# Nanobody swaps against the mitomycin resistance protein

The target is the bacterial mitomycin resistance protein: MNPAKVDRKHLLHLTDLPNVGPACEKDLQRIGIRVAAQLRGRDAYDMYAQLCLRTGVLHDPCVIDVFLSITRFMQGEAPRPWWAFSAERKATLASEAPLSLG

The starting nanobody, numbered sequentially along its chain: EVQLVESGGRLVRTGGSLRLSCAASGFTLVGYLVGWFRQAPGKEREVVAAIWWSNGRAWHADFVKGRFTISRDNAKNTVYLQMNSLKPEDTAVYYCAAFDLTADFSSPSDGLYWGQGTQVTVSS

Folding the sequences together gives this model.
Amino acid sequence: MNPAKVDRKHLLHLTDLPNVGPACEKDLQRIGIRVAAQLRGRDAYDMYAQLCLRTGVLHDPCVIDVFLSITRFMQGEAPRPWWAFSAERKATLASEAPLSLG
Amino acid sequence: EVQLVESGGRLVRTGGSLRLSCAASGFTLVGYLVGWFRQAPGKEREVVAAIWWSNGRAWHADFVKGRFTISRDNAKNTVYLQMNSLKPEDTAVYYCAAFDLTADFSSPSDGLYWGQGTQVTVSS
């Protein structure tokens, strides 16, 4: 859905989430996400890795940006267009430092 | 001269162990998702495991969980697959692939590299 039209009170379908169309809904279902509530506590990078694993192919990196947009939205952030996350993705993936895995 | 090179595939007995290596040369794996795949004769290629190079977070297919472990060595620019409790069903050519997720893509194949594969044969 266009982020400007998202209504947090009416998340009945995955396509009610920001930046999620029919193709993205199918991708979310492939990784075991069927309702918006299942995004809580999920990590966008883990979701992308699972999608690549289950499909056996590289997906467009903007899929990470969509997954960032919906996981942040479910954390309480305002809905934003997916391209607002591209710089953050590139910076995060360029880091060599061990994160929580230390 | 950019390439991925798998090594370590050989004949082993059922119940045995084997460690595969995937070394990247001519590029750094920073920003890459690295995966192990396998293909048995007459079957479709299937994913075995994957690892985010940046943080070492790993995922394993259900059919290898508890038996195989993917890992990385930053200093050697290398990804490993430790294979334990091997079964005849694990017989396949094993490939590594690296997916660059920081690149600006001009085509879907940009930033995708495949190794040549290494044969693993598990005998009864």

All structures and outcomes here are computed rather than measured, with effects on binding predicted from modelled interfaces.

## Round 1: D104->Y

What happens when the binder's CDR3 takes the swap D104->Y?

The variant is expected to be a weaker binder than the start, which remains the incumbent. D104 forms a salt bridge with target K90, and a neutral tyrosine cannot replace that charge pairing. This is only a likely cause, because the variant cannot be placed reliably on the target.

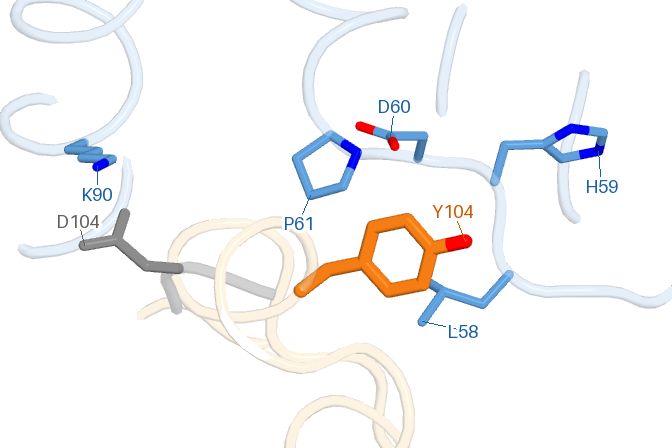
D104->Y, overlaid on the earlier pose, with the old side chain gray, the new one orange and target residues, including D60, P61 and K90, blue. Here and below, any dashes link polar atoms that lie close in one sampled model; only those that persist from model to model count as bonds in the text.

## Round 2: F105->Y

Does adding a hydroxyl through F105->Y matter?

Predicted binding is about the same, so the incumbent stays. In CDR3, F105 rests against target P61, whereas tyrosine lies against neighbouring D60. One contact seems to be traded for another of similar worth.

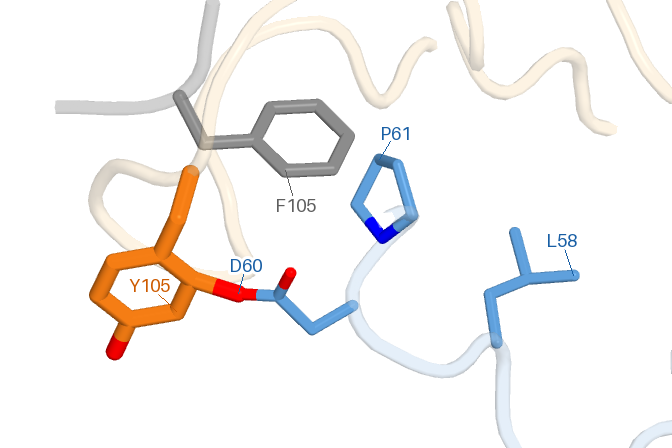
F105->Y beside target L58, D60 and P61.

## Round 3: L33->V, S54->P, D110->N, L112->V

How does the binder fare with L33->V in CDR1, S54->P in CDR2, and D110->N and L112->V in CDR3?

It is expected to bind about as well as the incumbent, and none of the swaps is kept. The pose shifts, and position 33 moves from target A49 to L53. Proline gives up serine's hydrogen bonds to the backbone of target L93 and S95 and leans on E96. Positions 110 and 112 still only graze target L58.

Binder L101 also loses target I64, and the D104 salt bridge breaks. The contacts do not explain why these losses cost so little.

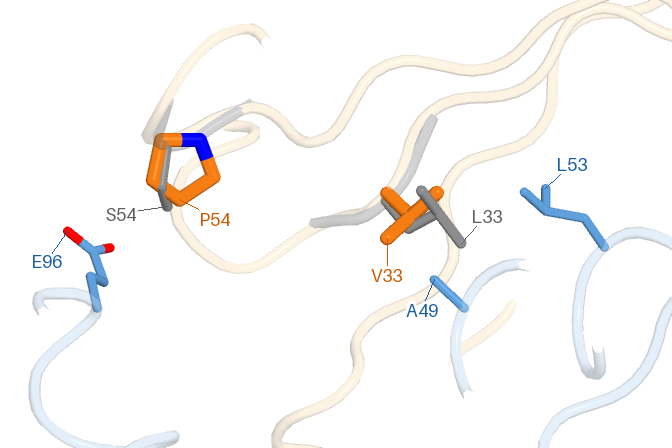
S54->P and L33->V near target A49, L53 and E96, with the old binder overlaid on the new pose.

## Round 4: N55->D

What does a negative charge in CDR2, from N55->D, do?

No real change in binding is expected, and the swap is dropped. N55 touches target L99, while aspartate finds no lasting partner. Binder R57 loses its salt bridge to target D46, and binder L33 gains contact with target Y48, which may partly compensate.

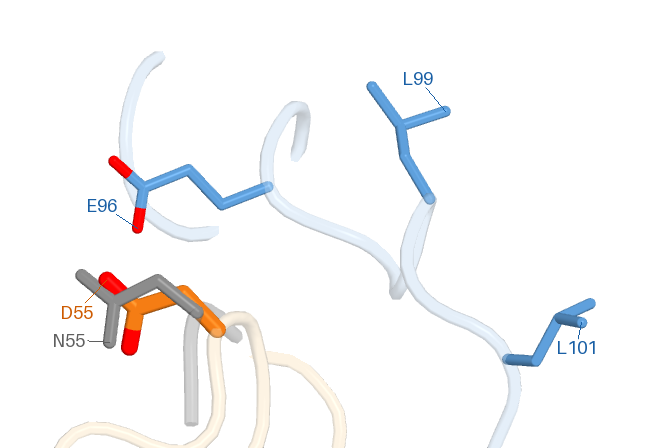
N55->D with target E96, L99 and L101.

## Round 5: L33->F, N55->F

What follows from placing aromatic rings in CDR1 and CDR2 with L33->F and N55->F?

This design is expected to be a stronger binder and becomes the incumbent. Where L33 meets only target A49, F33 reaches Y48, A49, C52 and L58. F55 keeps the contact with target L99 and adds Y45, T92 and L93. Elsewhere, binder F37, W52 and S54 gain packing against target L58, I64 and L93, respectively.

Both rings plausibly bury largely nonpolar surface that the smaller residues leave uncovered. Since they arrive together, neither can take the credit alone.

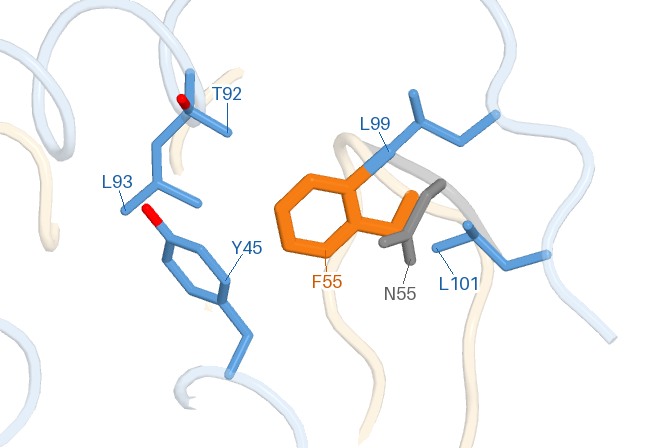
N55->F among target Y45, T92, L93 and L99.

## Round 6: W52->Y

How does a smaller aromatic in CDR2, W52->Y, compare?

A stronger binder is expected, and Y52 is carried forward. Like tryptophan, it hydrogen-bonds to the backbone of target Y45 and sits against Y45 and L93, but it no longer reaches Y48 or I64. Meanwhile binder L101 gains contact with target L93, and binder T102 with target K90. The smaller ring may let CDR3 settle closer to that helix.

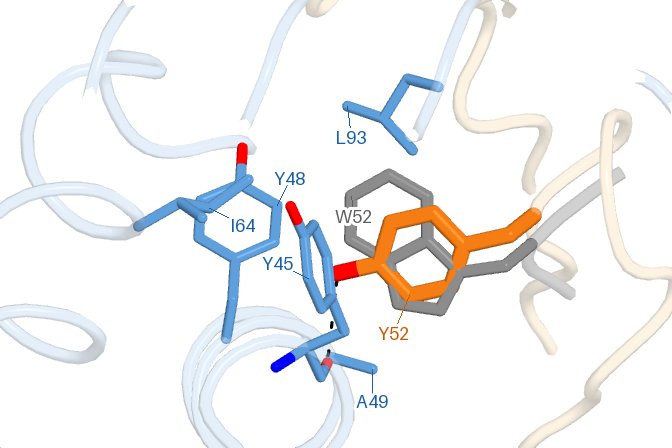
W52->Y with target Y45, Y48, I64 and L93.

## Round 7: F105->R

Does a positive charge in CDR3, from F105->R, change anything?

The prediction is essentially a tie, so F105 stays. Arginine exchanges the ring's contact with target P61 for contacts with D60 and C62. It forms no salt bridge with D60 here, and the exchange appears to be an even one.

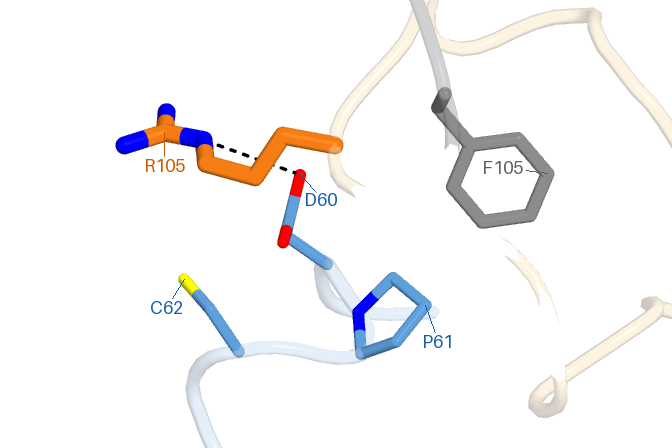
F105->R beside target D60, P61 and C62.

## Round 8: W59->S

What comes of removing a large CDR2 ring with W59->S?

The result is expected to be a stronger binder and takes over as the incumbent. W59 lies across target D46, A49 and L53, whereas serine only brushes these and Q50. Binder L112 gains contact with target L58. Removing bulk may help other parts of this design fit, but the contacts at position 59 do not themselves explain the gain.

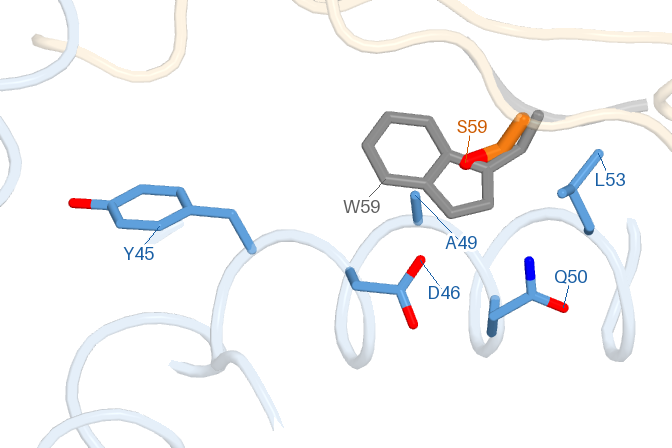
W59->S facing target D46, A49, Q50 and L53.

## Round 9: F105->R

With S59 in place, what does F105->R do?

Expected binding again holds level, and the swap is set aside. F105 has no persistent contact in this incumbent, while arginine lies against target D60 and forms a salt bridge with it. Binder L112, however, loses target L58. That loss may offset the bridge, and charge pairs exposed to water often add little.

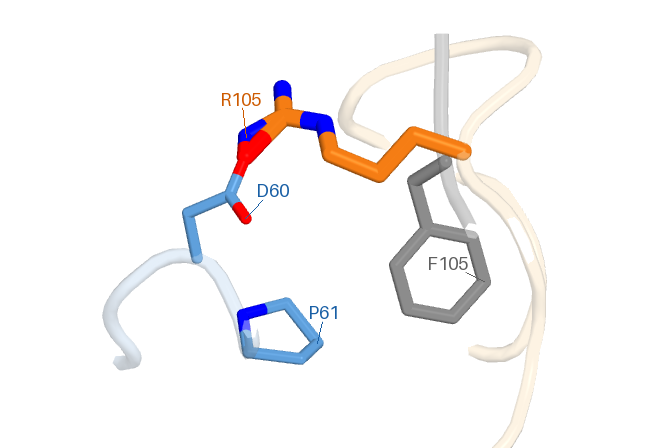
F105->R near target D60 and P61.

## Round 10: T102->S

Is there any effect from trimming a methyl group in CDR3 with T102->S?

The variant is expected to be neither stronger nor weaker, so T102 remains. Threonine presses on target L93, while serine merely skims R89, K90 and L93. Binder L101 also loses target L93. In possible compensation, the backbone of binder A103 hydrogen-bonds to target R89, and binder R57 meets the target's own L101.

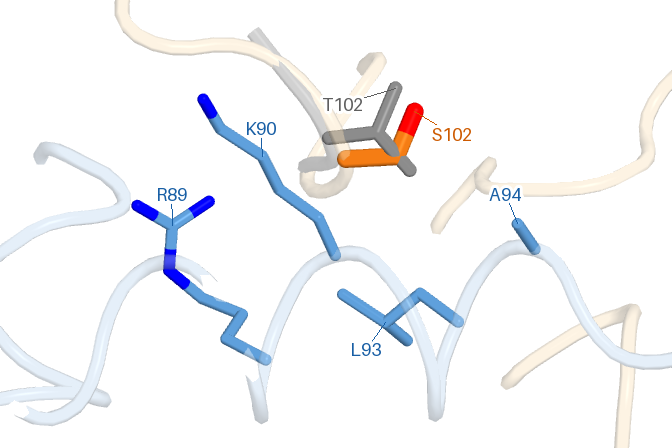
T102->S with target R89, K90, L93 and A94.

## Round 11: V30->N, G31->A, F55->N, D104->G

What is the combined effect of V30->N and G31->A in CDR1, F55->N in CDR2 and D104->G in CDR3?

A far weaker binder is expected, and the incumbent stands. N55 keeps target L99 but lacks the ring's contacts with Y45 and L93. G104 forfeits salt bridges to target R89 and K90, and binder S54 loses its packing against target L93. In CDR1, N30 replaces packing against target A94 with a hydrogen bond to its backbone, while A31 replaces a backbone hydrogen bond to target L93 with packing.

The missing ring and charge are the likeliest causes, in line with rounds 5 and 1, though no swap is isolated here.

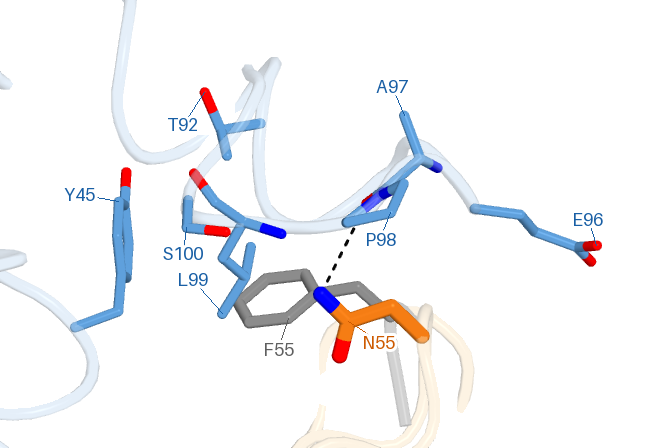
F55->N with target Y45, T92, E96 and L99.

## Round 12: V30->R, F99->A, A103->I, F105->R

What is the combined effect of V30->R in CDR1 and F99->A, A103->I and F105->R in CDR3?

Together they are expected to make a stronger binder, and all four enter the incumbent. V30 simply touches target A94, whereas R30 hydrogen-bonds to that residue's backbone and reaches E96 to form a salt bridge. A99 retains target L58 but lets go of P61. Position 103 goes from faint contact to a backbone hydrogen bond with target R89. R105, replacing an unengaged ring, lies along target D60 and P61 and hydrogen-bonds to the backbone of L58.

The new polar contacts seem to outweigh two drawbacks: binder D104 now sits near the like charge of target D65, and binder L101 loses target I64. Each swap's share is unknown, and F105->R alone makes no clear difference in rounds 7 and 9.

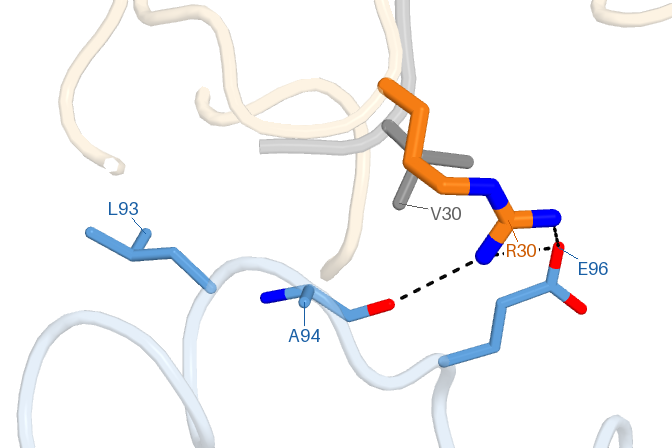
V30->R beside target L93, A94 and E96.

## Round 13: F33->G, F55->H

Where do F33->G in CDR1 and F55->H in CDR2 leave the design?

It is expected to be a much weaker binder, and both swaps are discarded. Glycine has no side chain to cover target Y48, A49, C52 and L58. The smaller, more polar histidine keeps no stable hold on target Y45, T92 or L93. Binder Y52 also loses its hydrogen bond to the backbone of target Y45. As in round 5, the two phenylalanines appear important as a pair.

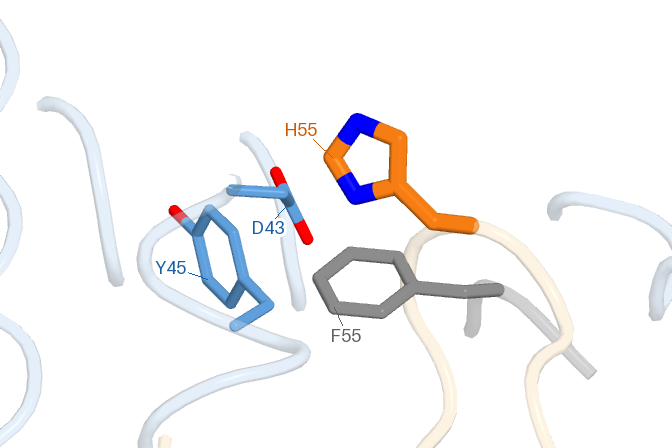
F55->H near target D43 and Y45, with the old binder overlaid on the new pose.

## Round 14: S59->W

What happens when S59->W returns tryptophan to CDR2?

Predicted binding hardly moves, so S59 stays. Serine lightly touches target A49, Q50 and L53, while tryptophan covers D46, A49 and L53 and hydrogen-bonds to D46. With round 8, this suggests that the ring's extra contacts bring no net benefit, and that any cost depends on the surrounding design.

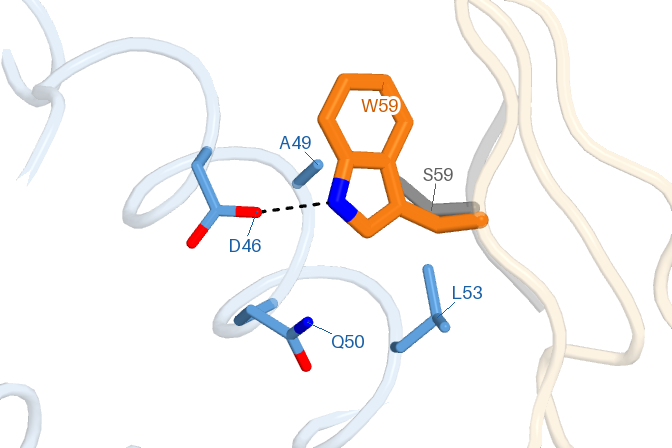
S59->W facing target D46, A49, Q50 and L53.

## Round 15: G31->M

How does CDR1 respond to gaining a side chain through G31->M?

The swap is expected to give a weaker binder and is not kept. G31 makes only glancing contact with target L93. Methionine rests on target A94, and binder R105 gains a hydrogen bond to the backbone of target H59. These gains do not account for the outcome; perhaps the loop benefits from glycine's small size or backbone freedom.

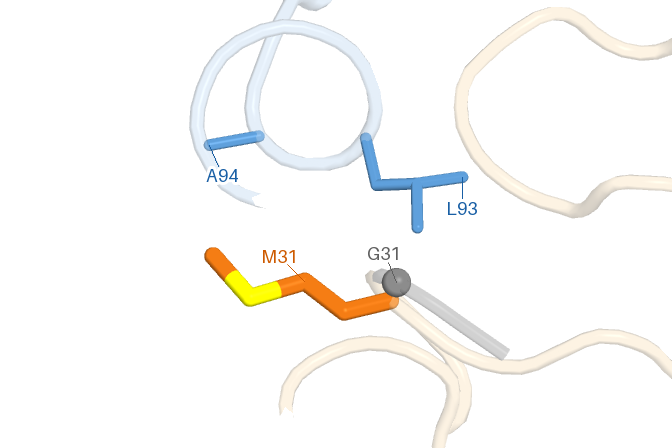
G31->M next to target L93 and A94.

## Round 16: A97->Q

What does a longer, polar residue at the base of CDR3, A97->Q, do?

Binding is expected to be much the same, leaving the incumbent in place. Glutamine makes fuller contact with target L58 than alanine does, but binder R105 and L112 lose their contacts with that residue. Binder R30 gains packing against target A94, and binder G31 a backbone hydrogen bond with target L93. The gains and losses appear to cancel.

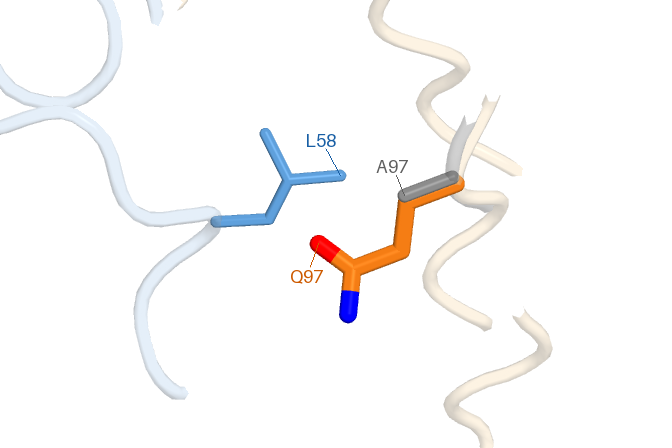
A97->Q beside target L58.

## What the predictions favor

The best design is the incumbent from round 12, expected to be a far stronger binder than the start, with a confidently modelled interface. It carries V30->R, L33->F, W52->Y, N55->F, W59->S, F99->A, A103->I and F105->R.

Its sequence is: EVQLVESGGRLVRTGGSLRLSCAASGFTLRGYFVGWFRQAPGKEREVVAAIYWSFGRASHADFVKGRFTISRDNAKNTVYLQMNSLKPEDTAVYYCAAADLTIDRSSPSDGLYWGQGTQVTVSS

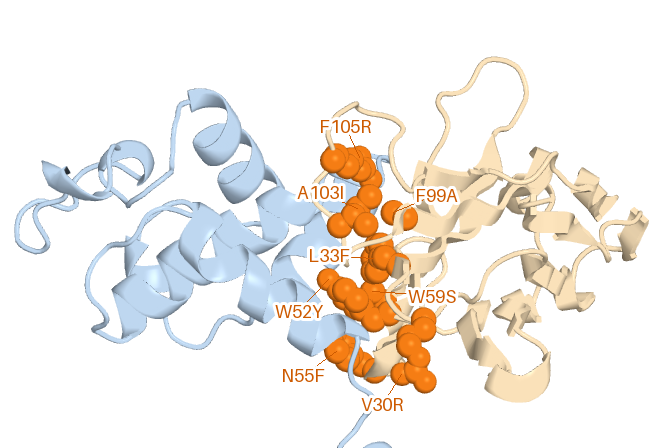
The final complex, with the target pale blue, the binder pale orange and side chains that differ from the start as orange spheres.

The predictions favor an aromatic core on the binder: F33 over target Y48, A49, C52 and L58, with Y52 and F55 against target Y45 and L93. At position 52, tyrosine is preferred to tryptophan. Binder L101 adds nonpolar contact with target Y48, P61 and L93.

Around this core they favor complementary charges, with an acid at binder position 104 for target R89 and K90. R30, paired with target E96, is favored as part of a group with A99, I103 and R105. Small residues suffice at binder positions 59 and 97, while 102 and 105 tolerate the single swaps tried.

The changes to avoid are stripping out the phenylalanines at 33 and 55, removing the charge at 104, and putting a long side chain in place of G31. Extra contacts alone do not reliably predict a stronger binder.